Nanobody design against a Bradyrhizobium cold shock domain-containing protein

The nanobody covers a sheet surface on a cold shock domain-containing protein from Bradyrhizobium, where exposed phenylalanines lie among charged side chains and neighboring loops. All structures and effects on binding described here are computed, and none has been tested by experiment.

Target sequence: MNGGKLRFYDETRGFGFIKCDDGTGDEFVHATAFQRSEIKPAIGLRLSFERAELPDGRTRAVKLRLEIA

Starting nanobody: QVQLVESGGGLVQAGGSLRLACIASGRTSSLFNMAWFRQAPGKEREFVAAIILVIDSTYYGESVKGRFTISRDNAKNTVYLQMNRLKPEDTAVYFCAANKGPGGYFSSESEADFWGQGTQVTVSS

Modelled complex:
């Protein structure tokens, strides 16, 4: 399961970074992932997510869910 | 237009340390990532380290993990590569690279929008 904490969000450009719990670093997330998941981005949110592969091999977070303790 | 200028290269004994700097000028507000690559004679260019500027998030190639550190100063236009415990195998021309637009870590030379001229690092035994 991919989980992490939203640690940066740029409202103007529509992107952010999730610090991953598994120690792999920061995962890129686009504003549309928040829109489709009906989650308002806020720094500090704990999220679970899936990784989607881009054609060049990079990934981004999709299908976000609020993490329930 | 962005210009990248490397400095700090030179000759150093094995086991020693060296600090490279990359100074960016021009339309630097558009830069999202900066990275270091290196190329030894007769070899393909190799990823060394990268930083996502907006969050100071860093990523390293396996051959340099634990020995090299990428960082930036608070003046925002300079990225450094601190190279410790240098080995003869680290001998190469070191290139600074940068790209625009948001995204994850930049670890492929095909993702670079701008390149510096390179600075020679030579590690003697």
């Amino acid at each position: 399961m991919n989980g992490g904490k939203l640690r940066f969000y740029d409202e103007t450009r529509g992107f952010g970074f999730i610090k991953c719990d598994d120690g792999t670093g920061d995962e890129f997330v686009h504003a549309t992932a928040f829109q489709r998941s009906e989650i308002k981005p806020a720094i500090g949110l704990r999220l679970s997510f899936e990784r989607a592969e881009l054609p060049d091999g990079r990934t981004r977070a999709v299908k976000l869910r609020l993490e329930i303790a | 237009q962005v210009q990248l200028v490397e400095s700090g290269g030179g000759l150093v004994q094995a086991g020693g340390s060296l600090r490279l700097a990359c100074i960016a000028s021009g339309r630097t507000s558009s830069l999202f990532n900066m990275a270091w690559f290196r190329q030894a004679p007769g070899k393909e260019r190799e990823f060394v380290a990268a930083i996502i500027l907006v969050i100071d998030s860093t990523y390293y190639g396996e051959s340099v993990k634990g020995r090299f550190t990428i960082s930036r100063d608070n003046a925002k236009n300079t990225v450094y590569l601190q190279m410790n415990r240098l080995k003869p195998e680290d001998t190469a021309v070191y290139f600074c690279a940068a790209n625009k637009g948001p995204g994850g870590y930049f670890s492929s030379e095909s993702e670079a929008d701008f390149w510096g001229q390179g600075t020679q690092v030579t590690v003697s035994s």

Numbering is sequential along each chain and follows no antibody scheme. At the start, binder F32 in CDR1, I52, V54 and I55 in CDR2, and P102 in CDR3 together cover target F8, F15, F17 and F28. Binder S57 hydrogen bonds to target D26, and binder E111 forms a salt bridge with target R58. Each step makes replacements in the binder and is compared with the best design so far.

Step 1. F106->M in CDR3 raises predicted affinity. Neither side chain makes steady contact with the target, but the neighboring binder Y105 now rests against target G25. The flexible methionine may let the loop settle differently, so the benefit is probably indirect. M106 is carried forward.

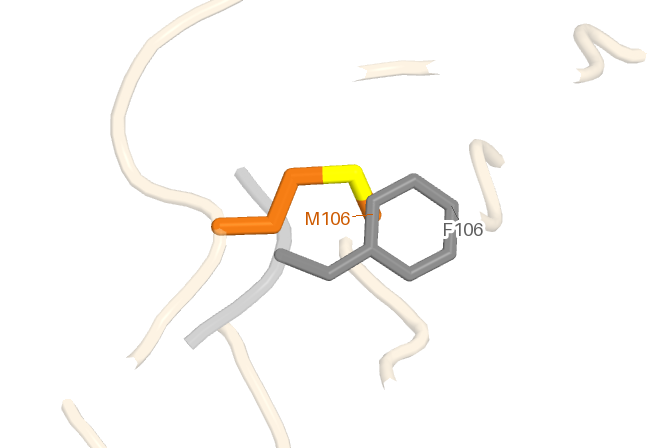
F106->M is shown with no target residue near enough to draw; close-ups use gray for the old side chain, orange for the new and blue for the target. In every panel, a dashed line is a polar contact in that particular model; the text counts only contacts that most of the models share.

Step 2. With N33->F + P102->R, the design is far less likely to bind, by the model. In CDR1, N33 only grazes target R58, whereas P102 lies against target F15 and F28. The variant has no reliably modeled position on the target. Putting a long, charged side chain on the aromatic patch is a plausible cause, but the two replacements cannot be judged separately.

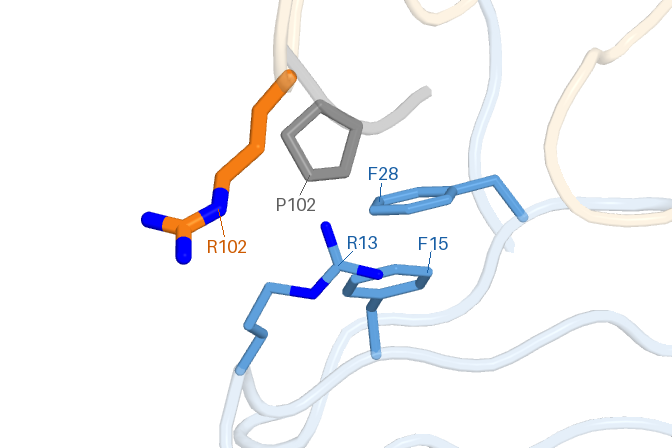
P102->R is shown near target R13, F15 and F28, with the variant laid onto the earlier design's pose.

Step 3. Predicted affinity falls sharply with I55->L + G104->D. I55 sits against target F8, F17 and D26, while G104 in CDR3 lightly brushes target F28 and R58. Afterward the model cannot place the binder with confidence. Leucine branches differently from isoleucine, and aspartate adds bulk and charge where there was no side chain. Either could be responsible.

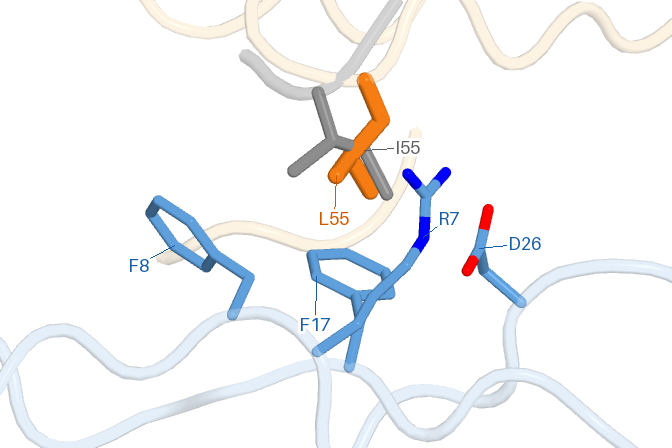
I55->L is shown with target R7, F8, F17 and D26.

Step 4. V54->F greatly reduces predicted binding. The valine packs against target F8, but with phenylalanine the arrangement of the complex becomes uncertain. Aromatic rings can pair favorably when they have room, and this position seems better suited to a small aliphatic group.

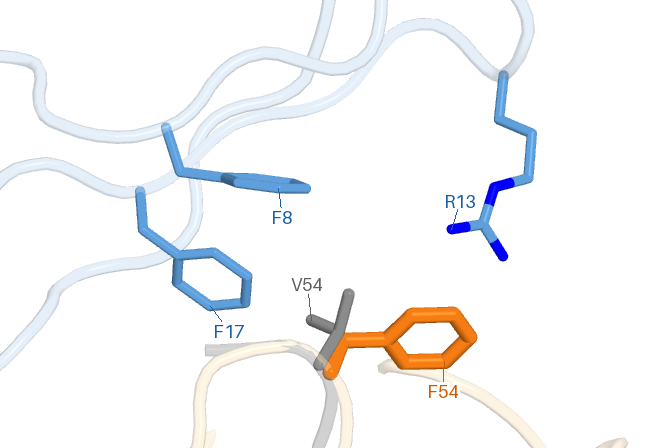
V54->F is laid onto the earlier design's pose beside target F8, R13 and F17.

Step 5. After Y105->F, predicted affinity is much lower. The tyrosine rests on target G25 and hydrogen bonds to the backbone of target D26. Phenylalanine keeps neither contact and merely skims target R58. Since the two differ only by a hydroxyl, that group probably anchors the ring at this edge of the site.

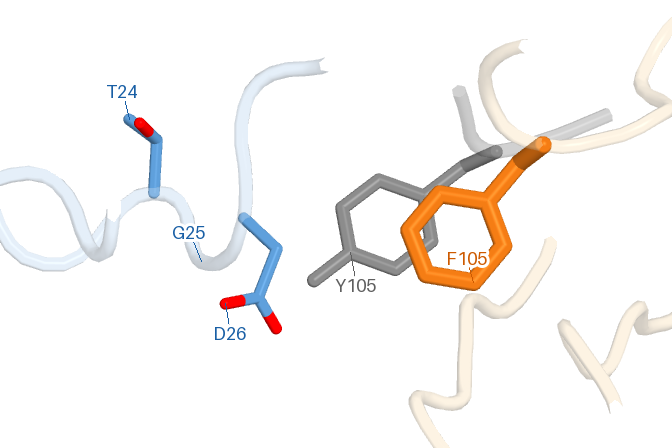
Y105->F is shown with target T24, G25 and D26.

Step 6. F32->R makes the design much less likely to bind, by the model. F32 packs against target F15 and F17, and the arginine variant yields no dependable complex. Arginine can stack on aromatic rings, but here it apparently cannot stand in for a broad nonpolar face.

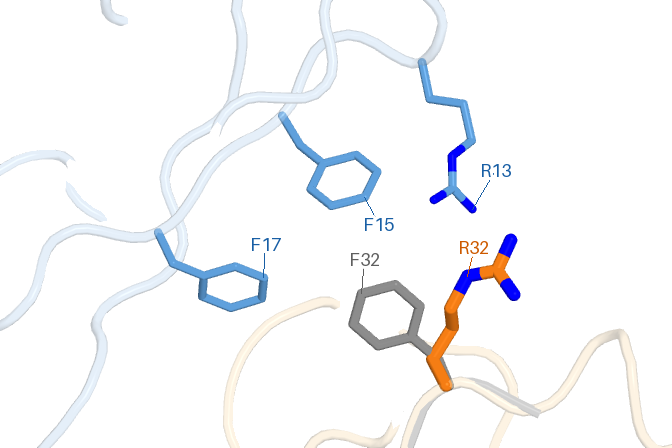
F32->R is laid onto the earlier design's pose near target R13, F15 and F17.

Step 7. For I52->Y, predicted affinity drops steeply. I52 lies against target F17, and with tyrosine the binder's placement is unresolved. A rigid ring with a polar tip may fit poorly in a space suited to a compact, branched side chain.

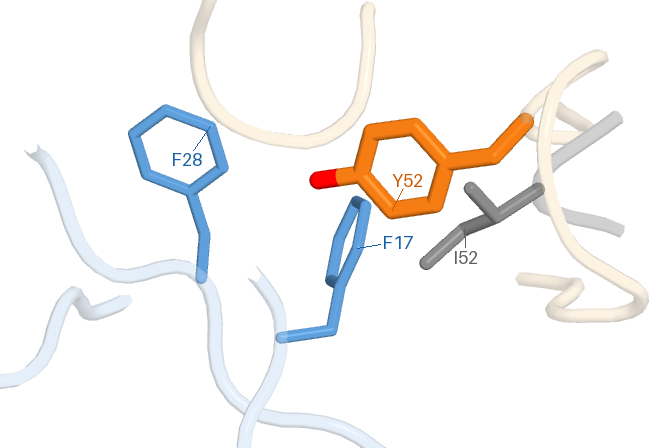
I52->Y is shown with target F17 and F28.

Step 8. Predicted binding is reduced by N99->Q + Y105->H, both in CDR3. Q99 forms a hydrogen bond to target R58, which N99 scarcely reaches. H105, however, gives up the tyrosine's contacts with target G25 and D26 and only grazes R58. Binder Y59 picks up a hydrogen bond to the D26 backbone. The loss of Y105 may outweigh the new bonds, as step 5 would suggest, although the effect of Q99 alone is unknown.

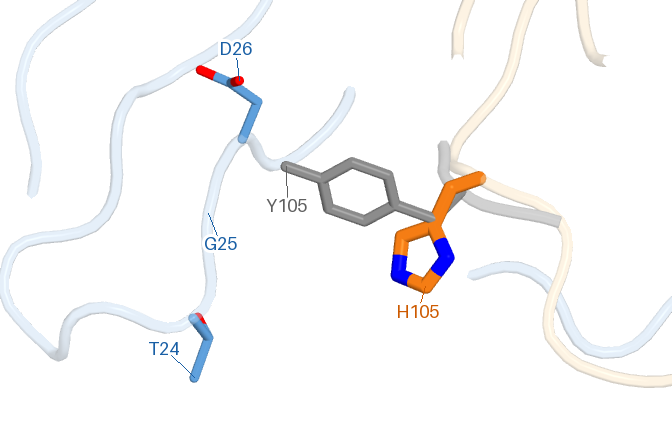
Y105->H is shown with target T24, G25 and D26.

Step 9. I55->F leaves predicted affinity far lower. The isoleucine fits against target F8, F17 and D26, whereas the phenylalanine variant cannot be positioned reliably. Both residues are hydrophobic, so size and shape are the likely difficulty.

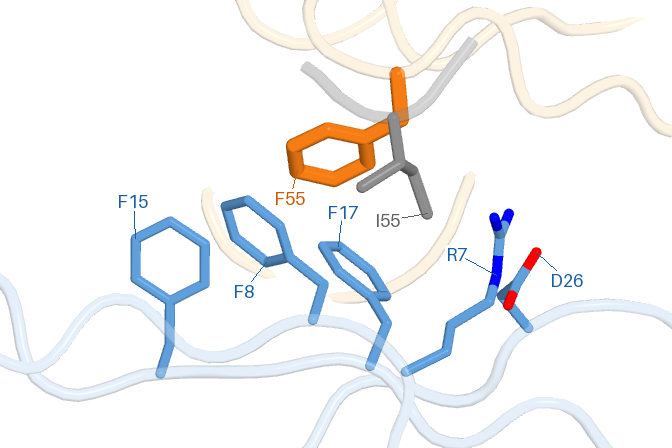
I55->F is laid onto the earlier design's pose among target R7, F8, F15, F17 and D26.

Step 10. With N33->Y + N99->P, predicted binding is greatly reduced. Both asparagines have only marginal contact with target R58, so those contacts do little to explain why the model no longer finds a clear complex. Added bulk at 33 or a constrained backbone at 99 could disturb the binder's own loops.

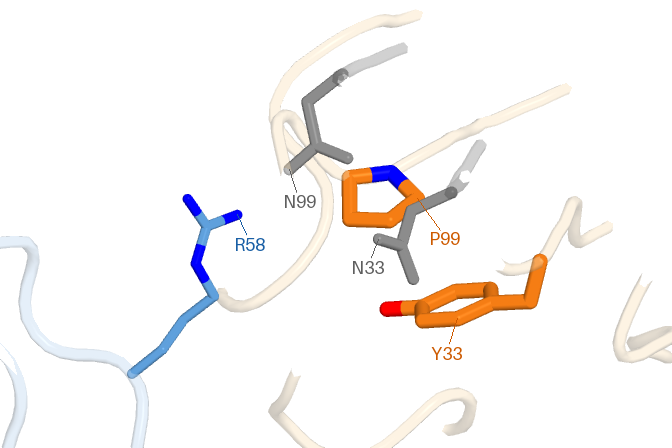
N33->Y + N99->P is shown with target R58.

Step 11. P102->E causes a large fall in predicted affinity. The proline packs on target F15 and F28, and the glutamate variant has no trustworthy placement. Proline offers a nonpolar ring and also stiffens the loop, while glutamate does neither. The same loss could underlie step 2, where the charge was opposite.

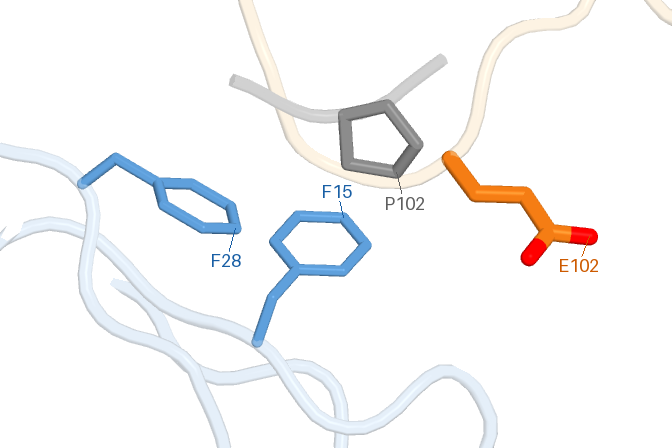
P102->E is shown with target F15 and F28.

Step 12. The design with I55->F + S57->N is far less likely to bind, by the model. These replacements alter both the packing on target F8, F17 and D26 and the serine that hydrogen bonds to D26, and no convincing complex emerges. F55 alone has a similar effect in step 9, so little is learned about N57 except that it does not compensate.

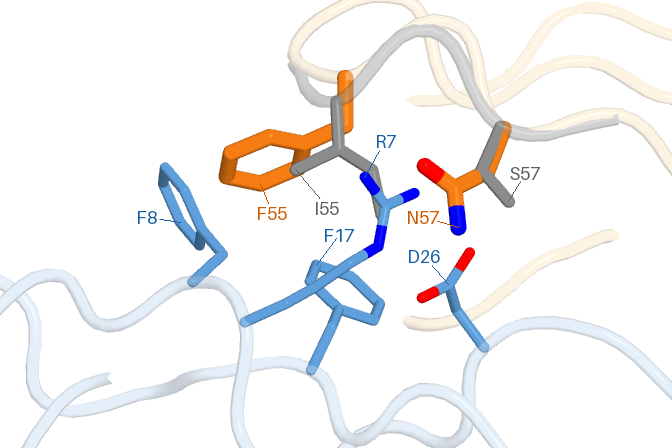
I55->F + S57->N is laid onto the earlier design's pose near target R7, F8, F17 and D26.

Step 13. Predicted affinity is much lower with I52->M. Methionine keeps the hydrophobic character of the residue that packs on target F17, yet the binding geometry becomes uncertain. Together with step 7, this suggests that the short, branched shape of isoleucine matters.

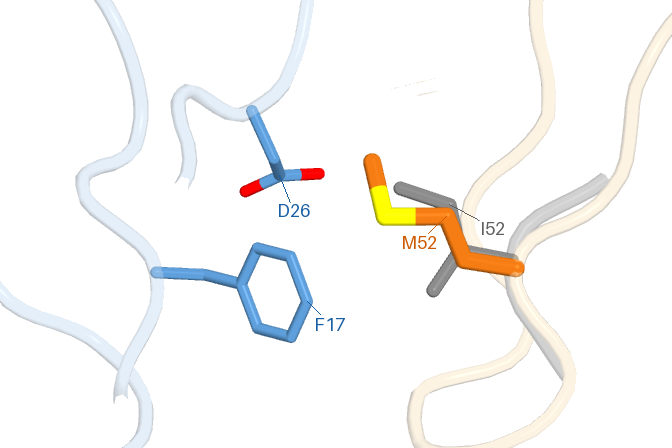
I52->M is shown with target F17 and D26.

Step 14. G101->S in CDR3 leaves predicted binding essentially unchanged. Serine makes a hydrogen bond to target R58, which the glycine hardly contacts. An exposed bond may gain little because it displaces bonds to water. The best design so far is still that of step 1.

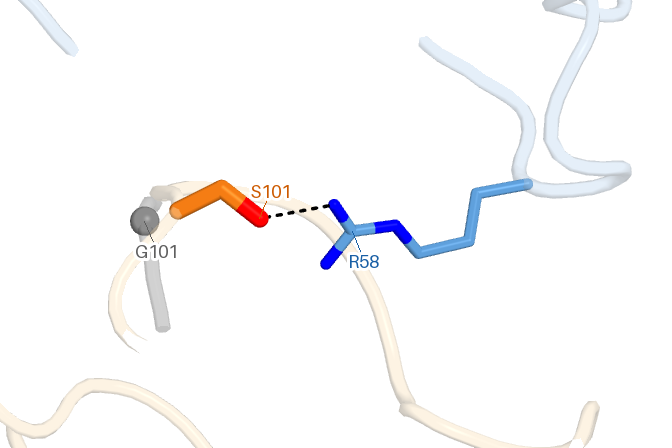
G101->S is shown with target R58.

Step 15. Predicted affinity rises with G101->K + S107->T, both in CDR3. In place of the glycine's faint contact, K101 hydrogen bonds through its backbone to target R58, although its positive charge also lies near that arginine. Position 107 has no lasting target contact before or after. A better-set loop might explain the gain, but neither replacement can be credited alone. Both are carried forward.

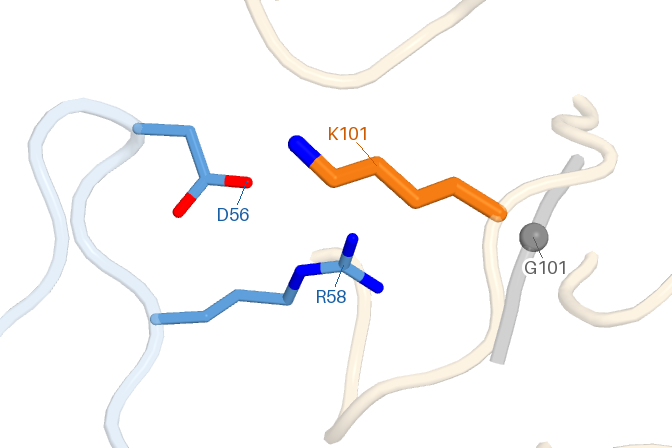
G101->K is shown with target D56 and R58.

Step 16. With G103->S in CDR3, predicted affinity stays about the same. The glycine lightly touches target F17, F28 and R58. Serine hydrogen bonds to R58, and binder S108 comes to rest on target D56. As in step 14, an added bond to R58 brings no clear benefit, and the replacement is not kept.

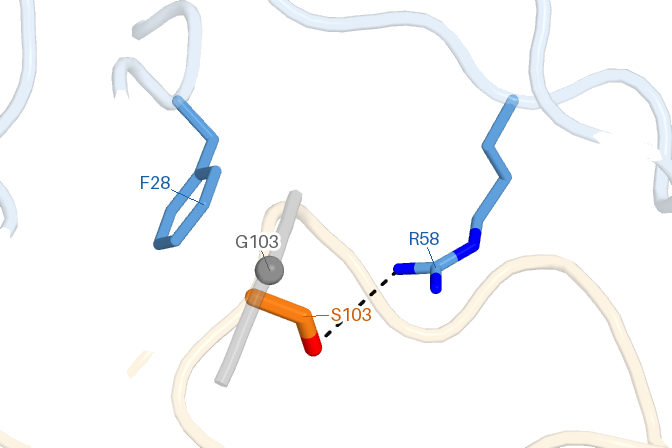
G103->S is shown with target F28 and R58.

Step 17. E111->Q in CDR3 improves predicted binding. The glutamate forms a salt bridge with target R58 but also sits near the negative charge of target D56. Glutamine still packs against both residues and hydrogen bonds to the D56 backbone. Relief of the repulsion, together with the new bond, apparently outweighs the lost salt bridge. Q111 joins the best design so far.

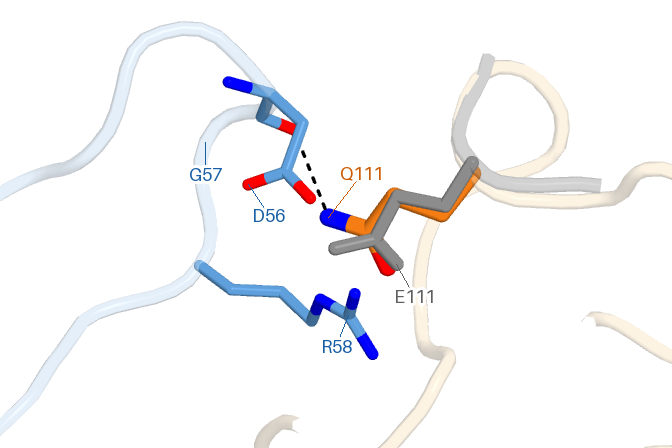
E111->Q is shown with target D56, G57 and R58.

Step 18. S110->G in CDR3 makes no appreciable difference to predicted affinity. The serine only just reaches target D56, and glycine has no steady contact, so the side chain seems to contribute little. S110 is retained.

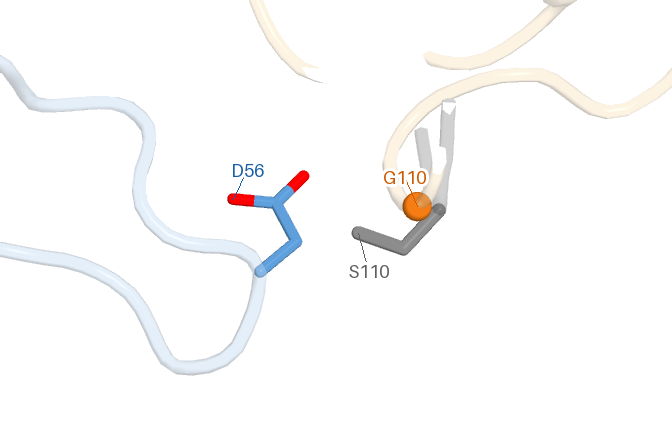
S110->G is shown with target D56.

The best design overall is that of step 17, carrying G101->K + F106->M + S107->T + E111->Q, all in CDR3. Its predicted affinity is far higher than that of the starting nanobody, and its interface is modeled with confidence.

Final nanobody: QVQLVESGGGLVQAGGSLRLACIASGRTSSLFNMAWFRQAPGKEREFVAAIILVIDSTYYGESVKGRFTISRDNAKNTVYLQMNRLKPEDTAVYFCAANKKPGGYMTSESQADFWGQGTQVTVSS

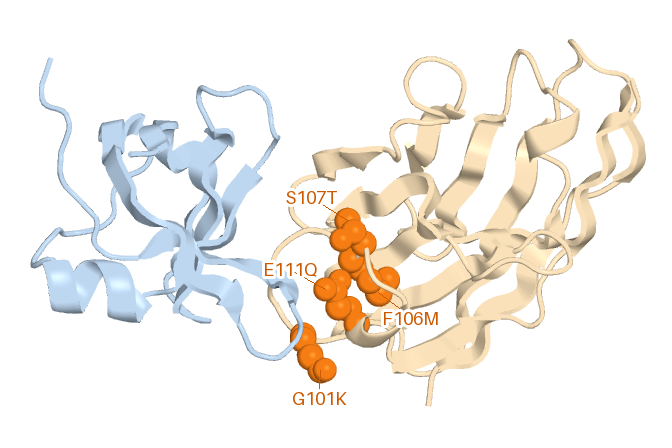
The whole final complex is shown with the target in pale blue, the binder in pale orange and side chains that differ from the start as orange spheres.

Against this target, the predictions favor closely fitted nonpolar side chains over the exposed phenylalanines. Binder F32 supplies an aromatic ring against target F15 and F17, and binder P102 a compact ring against F15 and F28. Binder I52, V54 and I55 supply branched aliphatic groups against F8 and F17. The replacements to avoid are charges at 32 and 102, aromatic rings at 52, 54 and 55, and even methionine at 52.

Around this patch, the predictions favor specific polar contacts. Binder Y105, with its hydroxyl, is preferred beside target G25 and D26, where binder S57 also hydrogen bonds. The backbones of binder K101 and G104 engage target R58, but extra serine bonds to that arginine offer little. At binder position 111, between the opposite charges of target D56 and R58, a neutral amide is favored over an acid.